A glutamine sits at the heart of our site, on a strand where the heavy and light chains of an antibody both reach it. It belongs to the CUB domain of mouse Seizure 6-like protein 2, our target.

Here is the target sequence: CNNNISEGEGFVESPDLGSTASRSVELLDCTYSIHVYPGYGIEIQVQTLNLSQEEELLVLAGGGSPGLAPRLLANSSMLGEGQVLRSPTNRLLLHFQSPRVPRGNGFRIHYQAY

And here is the antibody Fv we start from: VH: QVQLQESGPGLVKPSETLSLTCTVSGFTSKYPIDHWVRQAPGKGLEWLGVIYSSRRTDYNTPFTSRLTISVDTSKNQFSLKLSSVTAADTAVYYCARAKLTTLAHWGQGTLVTVSS VL: EIVLTQSPDFQSVTPKEKVTITCRASQSIGISLHWYQQKPDQSPKLLIKHAPMLMSGIPSRFSGSGSGTDFTLTINSLEAEDAATYYCQQRHSLPYTFGQGTKLEIK

Modelled complex:
Amino acid sequence: CNNNISEGEGFVESPDLGSTASRSVELLDCTYSIHVYPGYGIEIQVQTLNLSQEEELLVLAGGGSPGLAPRLLANSSMLGEGQVLRSPTNRLLLHFQSPRVPRGNGFRIHYQAY
Amino acid sequence: QVQLQESGPGLVKPSETLSLTCTVSGFTSKYPIDHWVRQAPGKGLEWLGVIYSSRRTDYNTPFTSRLTISVDTSKNQFSLKLSSVTAADTAVYYCARAKLTTLAHWGQGTLVTVSS
Amino acid sequence: EIVLTQSPDFQSVTPKEKVTITCRASQSIGISLHWYQQKPDQSPKLLIKHAPMLMSGIPSRFSGSGSGTDFTLTINSLEAEDAATYYCQQRHSLPYTFGQGTKLEIK
């Protein structure tokens, strides 16, 4: 799962594969690249965070652009429900890893340009 | 907290099978992902393969016909067998347990020499 | 197969100086680039994951950056204990590969 997101507001959620037939115990490695209009920053709010100790969510400012190195803003051990983070750049990267297919509701993050 | 220790013969004859075991102690992951990596004397690191908690394996291309990685969950061990060895297989062999996509926990390494 | 090319292969460095090691991937690997330190006769130690994320317990003088194909490891004020060989590793695509290594020595 590698998602490029260019809308100025929306949600990013953990994958939900509600089928038991896909109980493969393989590494899930998802990237969500948020790119809003130039001249804006990105604000996120963590609405749901229910990850196991074996899962990890990273929030990085920048990235996906030549000459702009991503900078870690937070990882899942530093995040809480309701928390608001702001990045001054118009690009934000979310990186989610799980050792198995998630059953949904692991995270839900609202983002918006500001 | 997680500790890994390689064990097995340090000397193997050409054409025979190199067999190593990694014993894992400390906190046990619910979904272990275990790797083997080797390093020839004076050379860099070479990834050999991985076994997932599902027992599925992925091997580096040159080793697909000679390499077997297996696990024994009752003993908290995973193993490497490399068949038909030559002098080119002389190396320090490391076992490692991943934290997701990174090799966060490594054994001390064991030198295996292939010689007549 | 993704080839990682490190630069330089070897560098002799004065303590307290800044050191930069580069790793170039033959194709884009996003941020799936990790750095390991290996001291003589020791196993590798994970320093940095996912390009910029410093592992717990690693001194803040270490930092990482980059995305796509070009990555750097920086040591901002070299200490004597940092003499080691440094490897980058990609885990974007099978087979997983390491760079050839960069050996740092202290003058």

Every structure we discuss, and every gain, loss or lack of effect, is estimated by computation rather than measured. Numbering runs sequentially along each chain, and antibody residues are always marked heavy or light.

That glutamine is target Gln97, and it begins with hydrogen bonds to heavy Thr101 and light His50. Around it, the target's strands carry the acids Asp29 and Glu56, along with His95 and a hydrophobic group that includes Leu58, Leu60 and Leu72. Its loops add Glu26, Leu27, Glu54 and Pro99. We make each variant from the best design so far and judge it against that design.

## Variant 1: light M53V

We begin in CDR-L2 with light M53V, which is predicted to be beneficial. The methionine lies against target Leu58, Leu72 and Asn75, whereas the valine reaches only Leu72. So the design improves while touching less. One reading is that a compact, branched side chain suits this spot, meeting the leucine without a long, flexible chain having to be held still. We carry light Val53 forward.

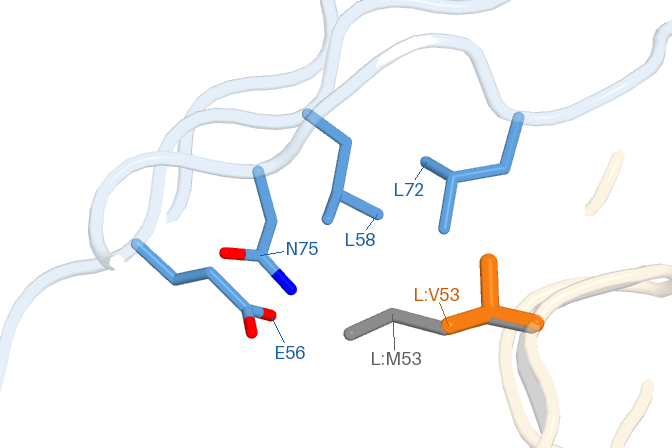
Light M53V is shown with the old side chain in gray, the new one in orange, and target Glu56, Leu58, Leu72 and Asn75 in blue. Each close-up shows one of several predicted models, with close polar atoms joined by dashes; the description keeps to bonds found in a majority of the models.

## Variant 2: light K49Q

Light K49Q is predicted to destabilize the complex severely. Although this lysine belongs to the framework, it forms a salt bridge with target Glu56. Glutamine is polar but uncharged, and with it the antibody can no longer be placed reliably on the target. The missing positive charge is the likely cause, and the lysine stays.

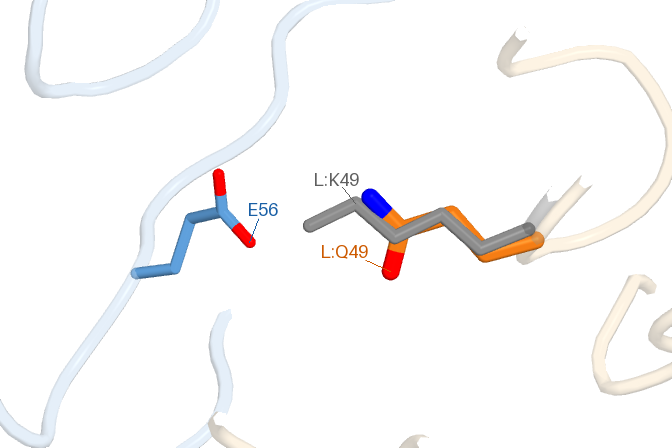
Light K49Q is shown beside target Glu56.

## Variant 3: heavy Y31K

With heavy Y31K, in CDR-H1, the antibody is predicted to bind much more weakly. The tyrosine rests against target Glu54, Pro99 and Arg100, and lysine keeps only Pro99. Elsewhere, heavy Ser29 gains a hydrogen bond to target Glu54, but heavy Ser54 loses its packing against target Glu26, and light Ile31 parts from target Leu60. A broad ring probably covers these loops in a way that a thin, charged chain cannot.

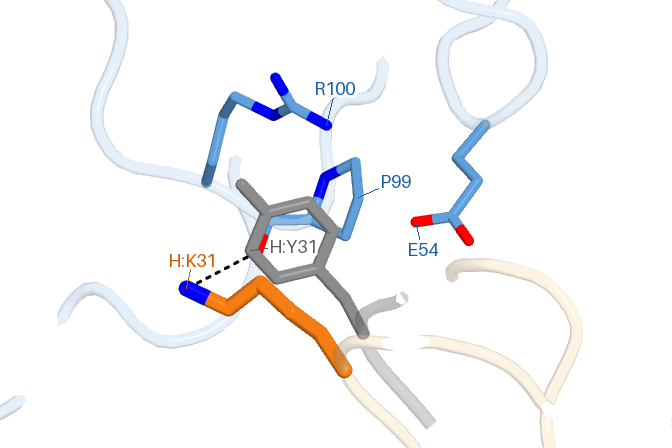
Heavy Y31K appears with target Glu54, Pro99 and Arg100.

## Variant 4: heavy L100Y

Now we turn to CDR-H3, where heavy L100Y is predicted to be highly deleterious. In the best design so far, the leucine nestles among target Glu56, Gln97, Ser98 and Pro99. The tyrosine version yields no trustworthy bound arrangement, so we can only infer that its larger, rigid ring is hard to accommodate.

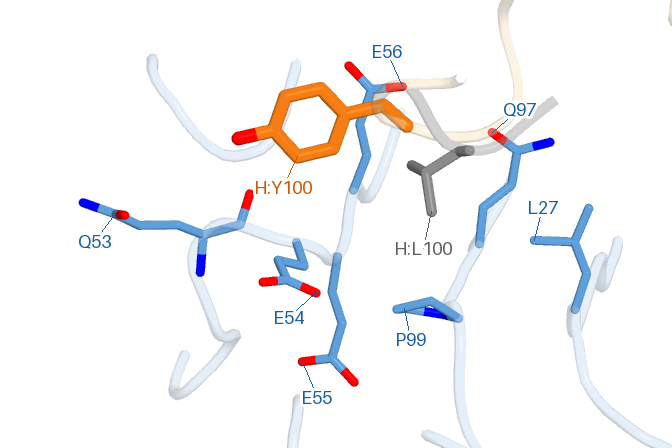
Heavy L100Y is laid onto the earlier design's pose, among target Leu27, Glu54, Glu56, Gln97 and Pro99.

## Variant 5: heavy K99A

One position earlier, heavy K99A is predicted to be harmful. Neither lysine nor alanine keeps a lasting contact with the target, so direct contacts don't explain this. We do see packing lost elsewhere, between heavy Ser54 and target Glu26 and between light Ile31 and target Leu60. The lysine may help shape CDR-H3, or its charge may complement this acidic site from a distance.

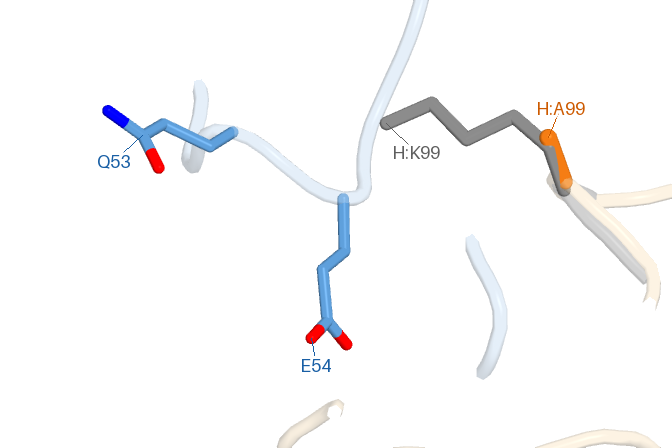
Heavy K99A is drawn with target Gln53 and Glu54.

## Variant 6: heavy T101Q

Heavy T101Q, also in CDR-H3, is predicted to destabilize the complex greatly. The threonine sits against target Leu27 and Gln97 and hydrogen-bonds to the latter. Glutamine can form hydrogen bonds too, yet it leaves the binding mode uncertain. Reach may be the issue, since threonine holds both a hydroxyl and a methyl close to the backbone, while glutamine puts its polar group much farther out.

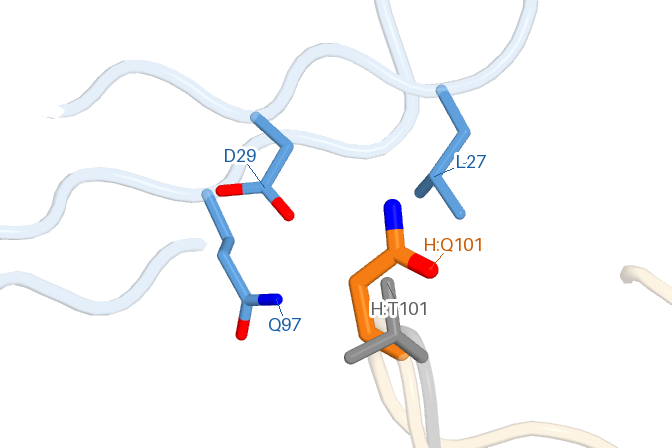
Target Leu27, Asp29 and Gln97 are shown around heavy T101Q.

## Variant 7: heavy L100T

The heavy L100T variant is predicted to bind far more weakly. Threonine makes a hydrogen bond to target Gln97, but gives up the leucine's close fit against target Glu56, Gln97, Ser98 and Pro99. Light His50 also comes away from target His95. Apparently a new hydrogen bond is poor compensation for leaving this space underfilled.

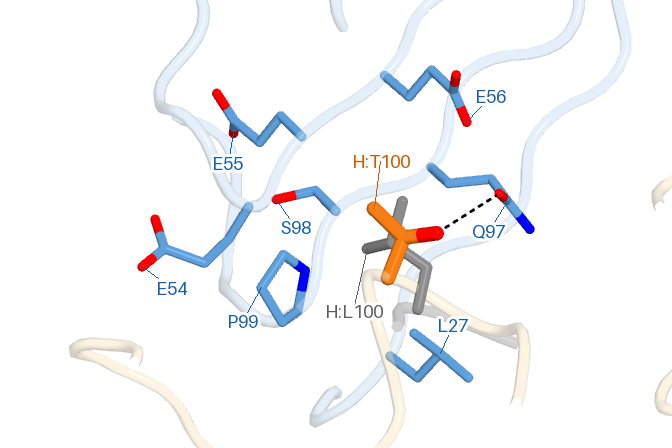
Heavy L100T appears among target Leu27, Glu56, Gln97, Ser98 and Pro99.

## Variant 8: light H50R

Back in CDR-L2, light H50R is predicted to be very harmful. The histidine does double duty, leaning on target Leu58 and His95 while hydrogen-bonding to target Gln97. With arginine, no dependable complex emerges. A positive charge might look attractive with target acids nearby, but this position seems to need the compact shape of the ring.

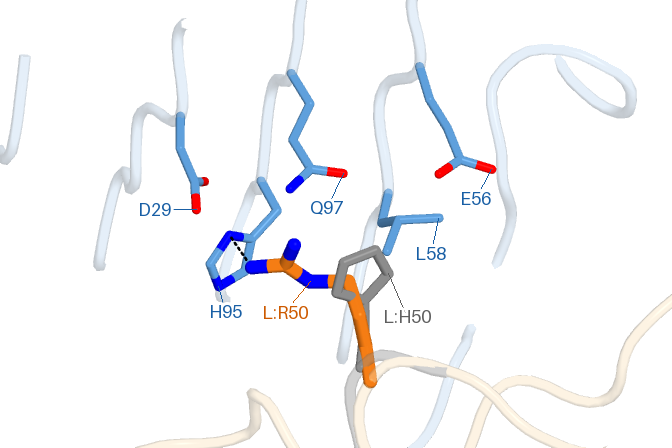
Light H50R is shown with target Asp29, Glu56, Leu58, His95 and Gln97.

## Variant 9: heavy L100Q

What about heavy L100Q? It is predicted to be strongly deleterious. Glutamine is roughly the size of leucine, but where leucine fits against target Glu56, Gln97, Ser98 and Pro99, we now have no reliable structure to inspect. This suggests that volume alone is not enough, and that the leucine's branched, nonpolar character matters too.

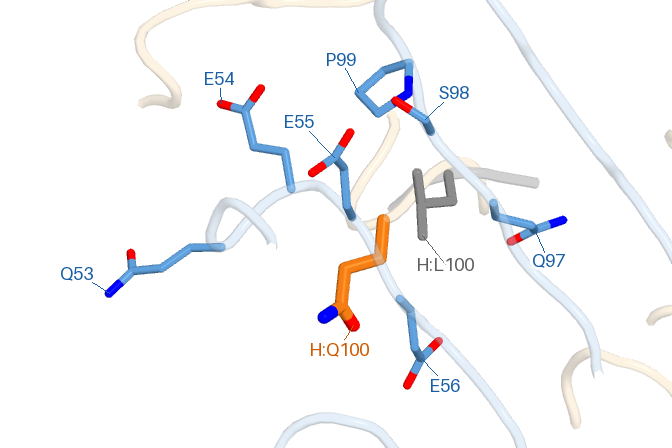
Heavy L100Q is drawn among target Glu54, Glu56, Gln97, Ser98 and Pro99.

## Variant 10: light K49T

In the framework, light K49T is predicted to destabilize the complex sharply. Threonine has neither the length nor the charge to reproduce the lysine's salt bridge to target Glu56, and the antibody's placement becomes doubtful. Glutamine and threonine differ in shape yet fare alike, which strengthens the inference that the charge pair matters.

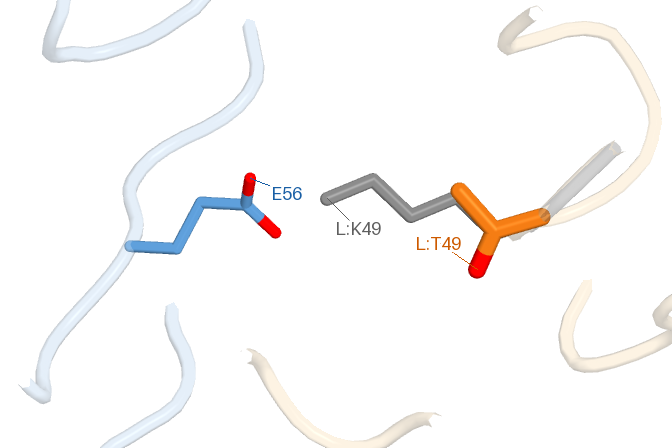
Light K49T is superimposed on the earlier design's pose, beside target Glu56.

## Variant 11: light V53Y

With light V53Y, the design is predicted to bind more weakly. Valine touches only target Leu72, while tyrosine also reaches target Leu58 and Asn75 and adds a hydrogen bond to the asparagine. Notice that methionine reaches those same residues, and it too falls behind valine. The contacts alone don't account for this, but larger side chains may carry a cost in strain or crowding here.

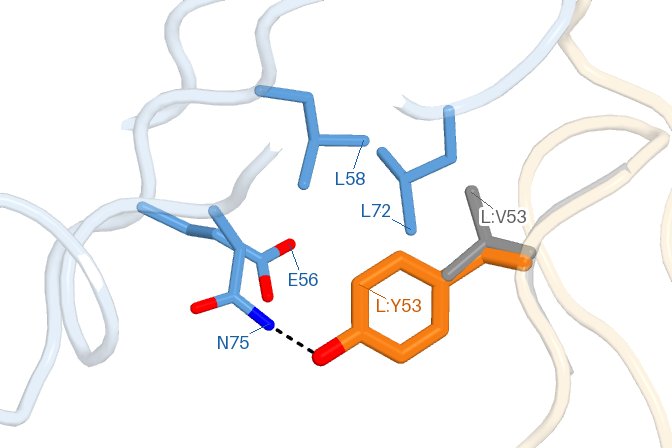
Light V53Y appears with target Glu56, Leu58, Leu72 and Asn75.

## Variant 12: heavy S29K

Heavy S29K, in CDR-H1, is predicted to be deleterious. The serine only grazes target Glu54, and the lysine does no more, forming no salt bridge despite its opposite charge. Nothing in the contacts explains the setback, though we do learn that placing a lysine near an acid doesn't guarantee that they pair.

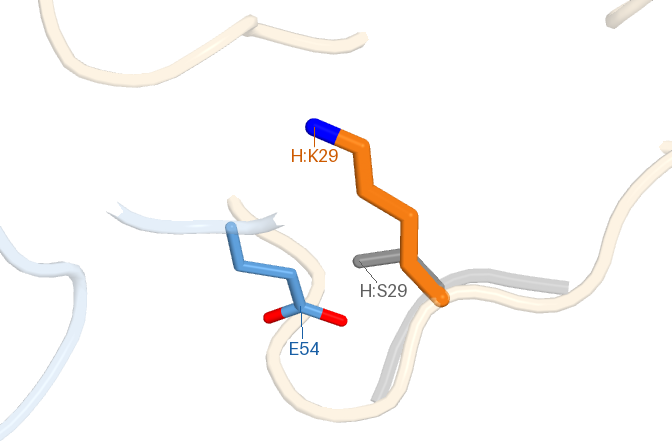
Heavy S29K is shown next to target Glu54.

## Variant 13: light S32R

Light S32R, in CDR-L1, is predicted to stabilize the complex. Serine hardly reaches target Asp29. Arginine lies along that residue, forms a salt bridge with it, and hydrogen-bonds both to its backbone and to target Asn2. Meanwhile, light Pro52 gains contact with target Arg71, and heavy Thr101 loses its packing against target Gln97 but keeps the hydrogen bond.

The likely explanation is that arginine spans the gap and delivers a charged group, rich in hydrogen-bond donors, to a largely unused acid. The best design so far now carries light M53V+S32R.

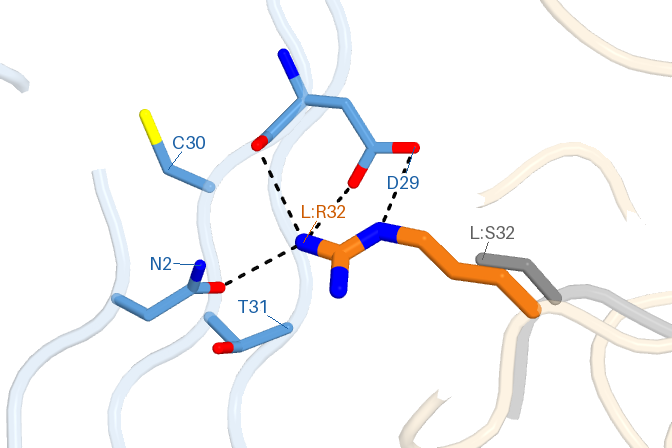
Light S32R is drawn with target Asn2, Asp29, Cys30 and Thr31.

## Variant 14: heavy L100Y with light Arg32

On this new background, heavy L100Y is again predicted to be very harmful. The leucine now lies against target Leu27, Gln97 and Ser98, and tyrosine once more leaves us without a credible bound structure. The added grip on target Asp29 evidently cannot offset what is probably a poor fit for the ring.

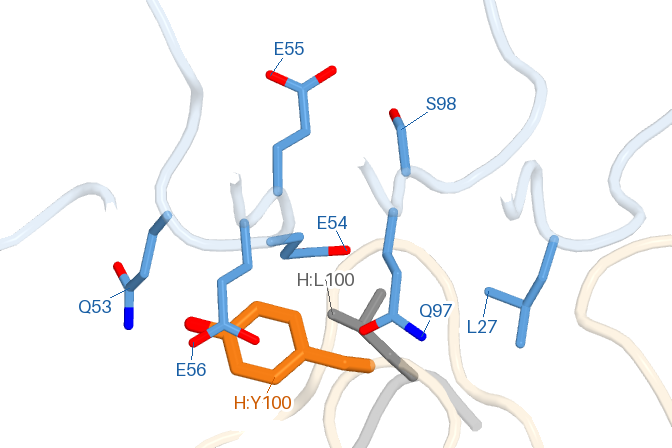
Heavy L100Y appears among target Leu27, Glu54, Glu56, Gln97 and Ser98.

## Variant 15: heavy L100H

Heavy L100H brings a smaller ring, and the antibody is predicted to bind much more weakly. We cannot say what replaces the leucine's contacts with target Leu27, Gln97 and Ser98, because the modelled complex is too uncertain. Tyrosine, threonine, glutamine and histidine vary in size, but all bring a polar group and none has leucine's shape, so an aliphatic fit seems to be what counts.

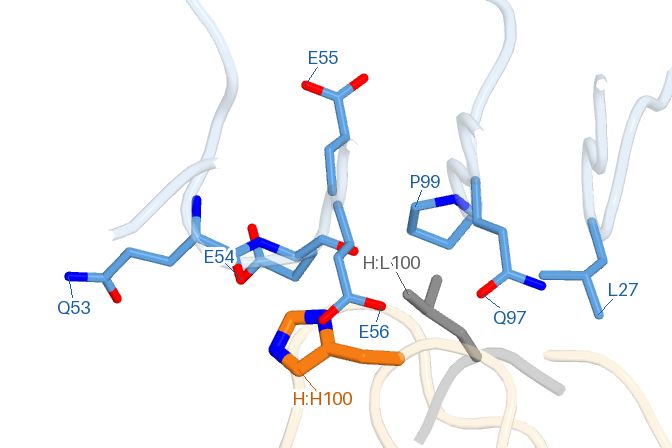
Heavy L100H is laid onto the earlier design's pose, with target Leu27, Glu54, Glu56, Gln97 and Pro99.

## Variant 16: heavy K30T

In CDR-H1, heavy K30T is predicted to be essentially neutral. The lysine merely brushes target Glu54 in the best design so far. Threonine hydrogen-bonds to that glutamate through both backbone and side chain, but neighboring heavy Tyr31 stops resting against it. The gain and the loss may simply cancel, and we keep the lysine.

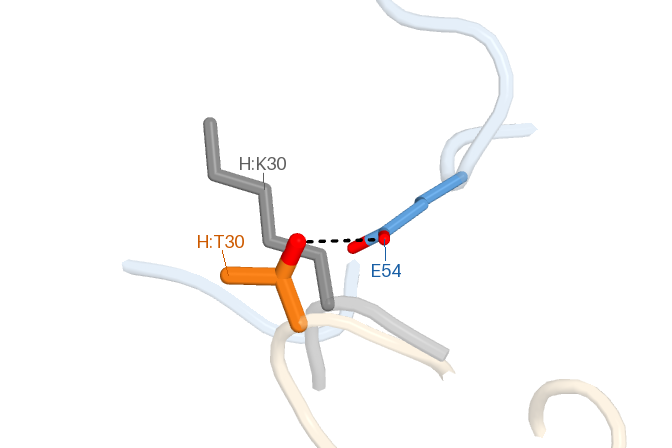
Target Glu54 is shown alongside heavy K30T.

## Variant 17: heavy I33A

Farther along CDR-H1, heavy I33A is predicted to destabilize the complex severely. The isoleucine meets target Leu27, a loop residue that heavy Leu100 and heavy Thr101 also touch. Trimmed to alanine, it leaves the antibody with no well-defined position on the target. Presumably a lone methyl group opens a gap in this small hydrophobic cluster.

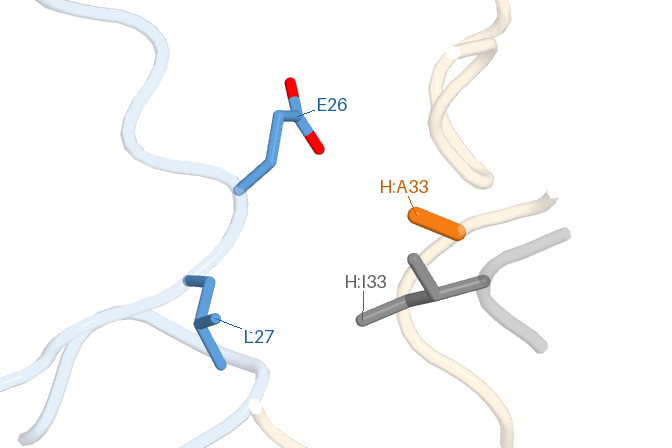
Heavy I33A is drawn with target Glu26 and Leu27.

## Variant 18: heavy I33K

At the same position, heavy I33K is predicted to be highly deleterious. Lysine still touches target Leu27 and adds a hydrogen bond to the backbone of target Glu26, though no salt bridge. Around it, heavy Ser54 and heavy Arg56 lose their packing against that glutamate, and heavy Tyr31 parts from target Glu54. Taken with alanine, this suggests that the position needs nonpolar bulk, and that a long, charged substitute unsettles its neighbors.

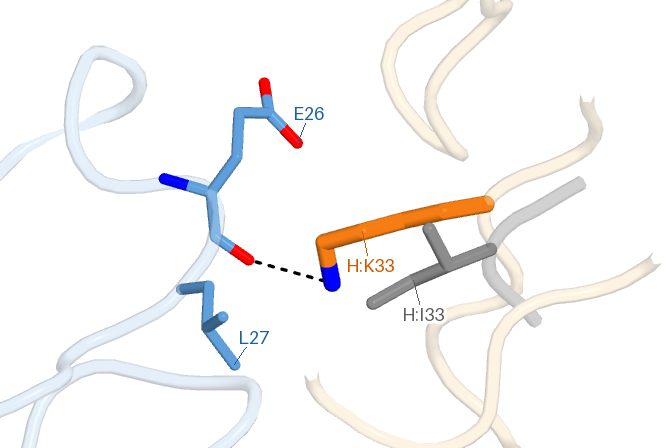
Heavy I33K appears beside target Glu26 and Leu27.

## What the target wants

The best design overall is variant 13, carrying light M53V+S32R. It is predicted to bind far more tightly than the starting antibody, and its interface is modelled with confidence.

Here is its sequence: VH: QVQLQESGPGLVKPSETLSLTCTVSGFTSKYPIDHWVRQAPGKGLEWLGVIYSSRRTDYNTPFTSRLTISVDTSKNQFSLKLSSVTAADTAVYYCARAKLTTLAHWGQGTLVTVSS VL: EIVLTQSPDFQSVTPKEKVTITCRASQSIGIRLHWYQQKPDQSPKLLIKHAPVLMSGIPSRFSGSGSGTDFTLTINSLEAEDAATYYCQQRHSLPYTFGQGTKLEIK

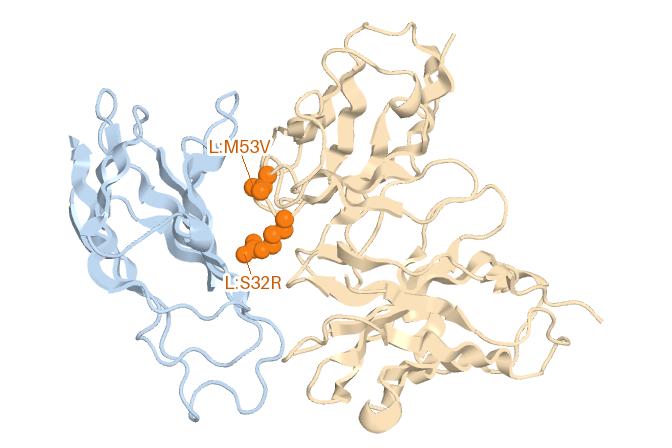
The whole final complex is shown with the target in pale blue, the antibody in pale orange, and the side chains of light M53V+S32R as orange spheres.

Let's return to target Gln97. Around it and target Leu27, the predictions favor closely fitted side chains: branched, nonpolar ones at heavy Ile33 and heavy Leu100, and compact hydrogen-bonding ones at heavy Thr101 and light His50. They also favor the aromatic ring of heavy Tyr31 against target Glu54, Pro99 and Arg100, and a small hydrophobic residue, light Val53, against target Leu72.

For the target's acids, the predictions favor positive charges that actually reach their partners, with light Lys49 meeting Glu56 and light Arg32 meeting Asp29. Heavy Arg56 pairs with target Glu26 in the same way, although no variant changes it, and heavy Lys99 is preferred to alanine even without a lasting contact.

What the predictions discourage is putting rings or polar groups at heavy Leu100, shrinking or charging heavy Ile33, lengthening the partners of target Gln97, and removing the charge of light Lys49. Nor do they reward an extra hydrogen bond when it costs existing packing. They favor a binder that keeps its snug center intact and pairs with the acids around it.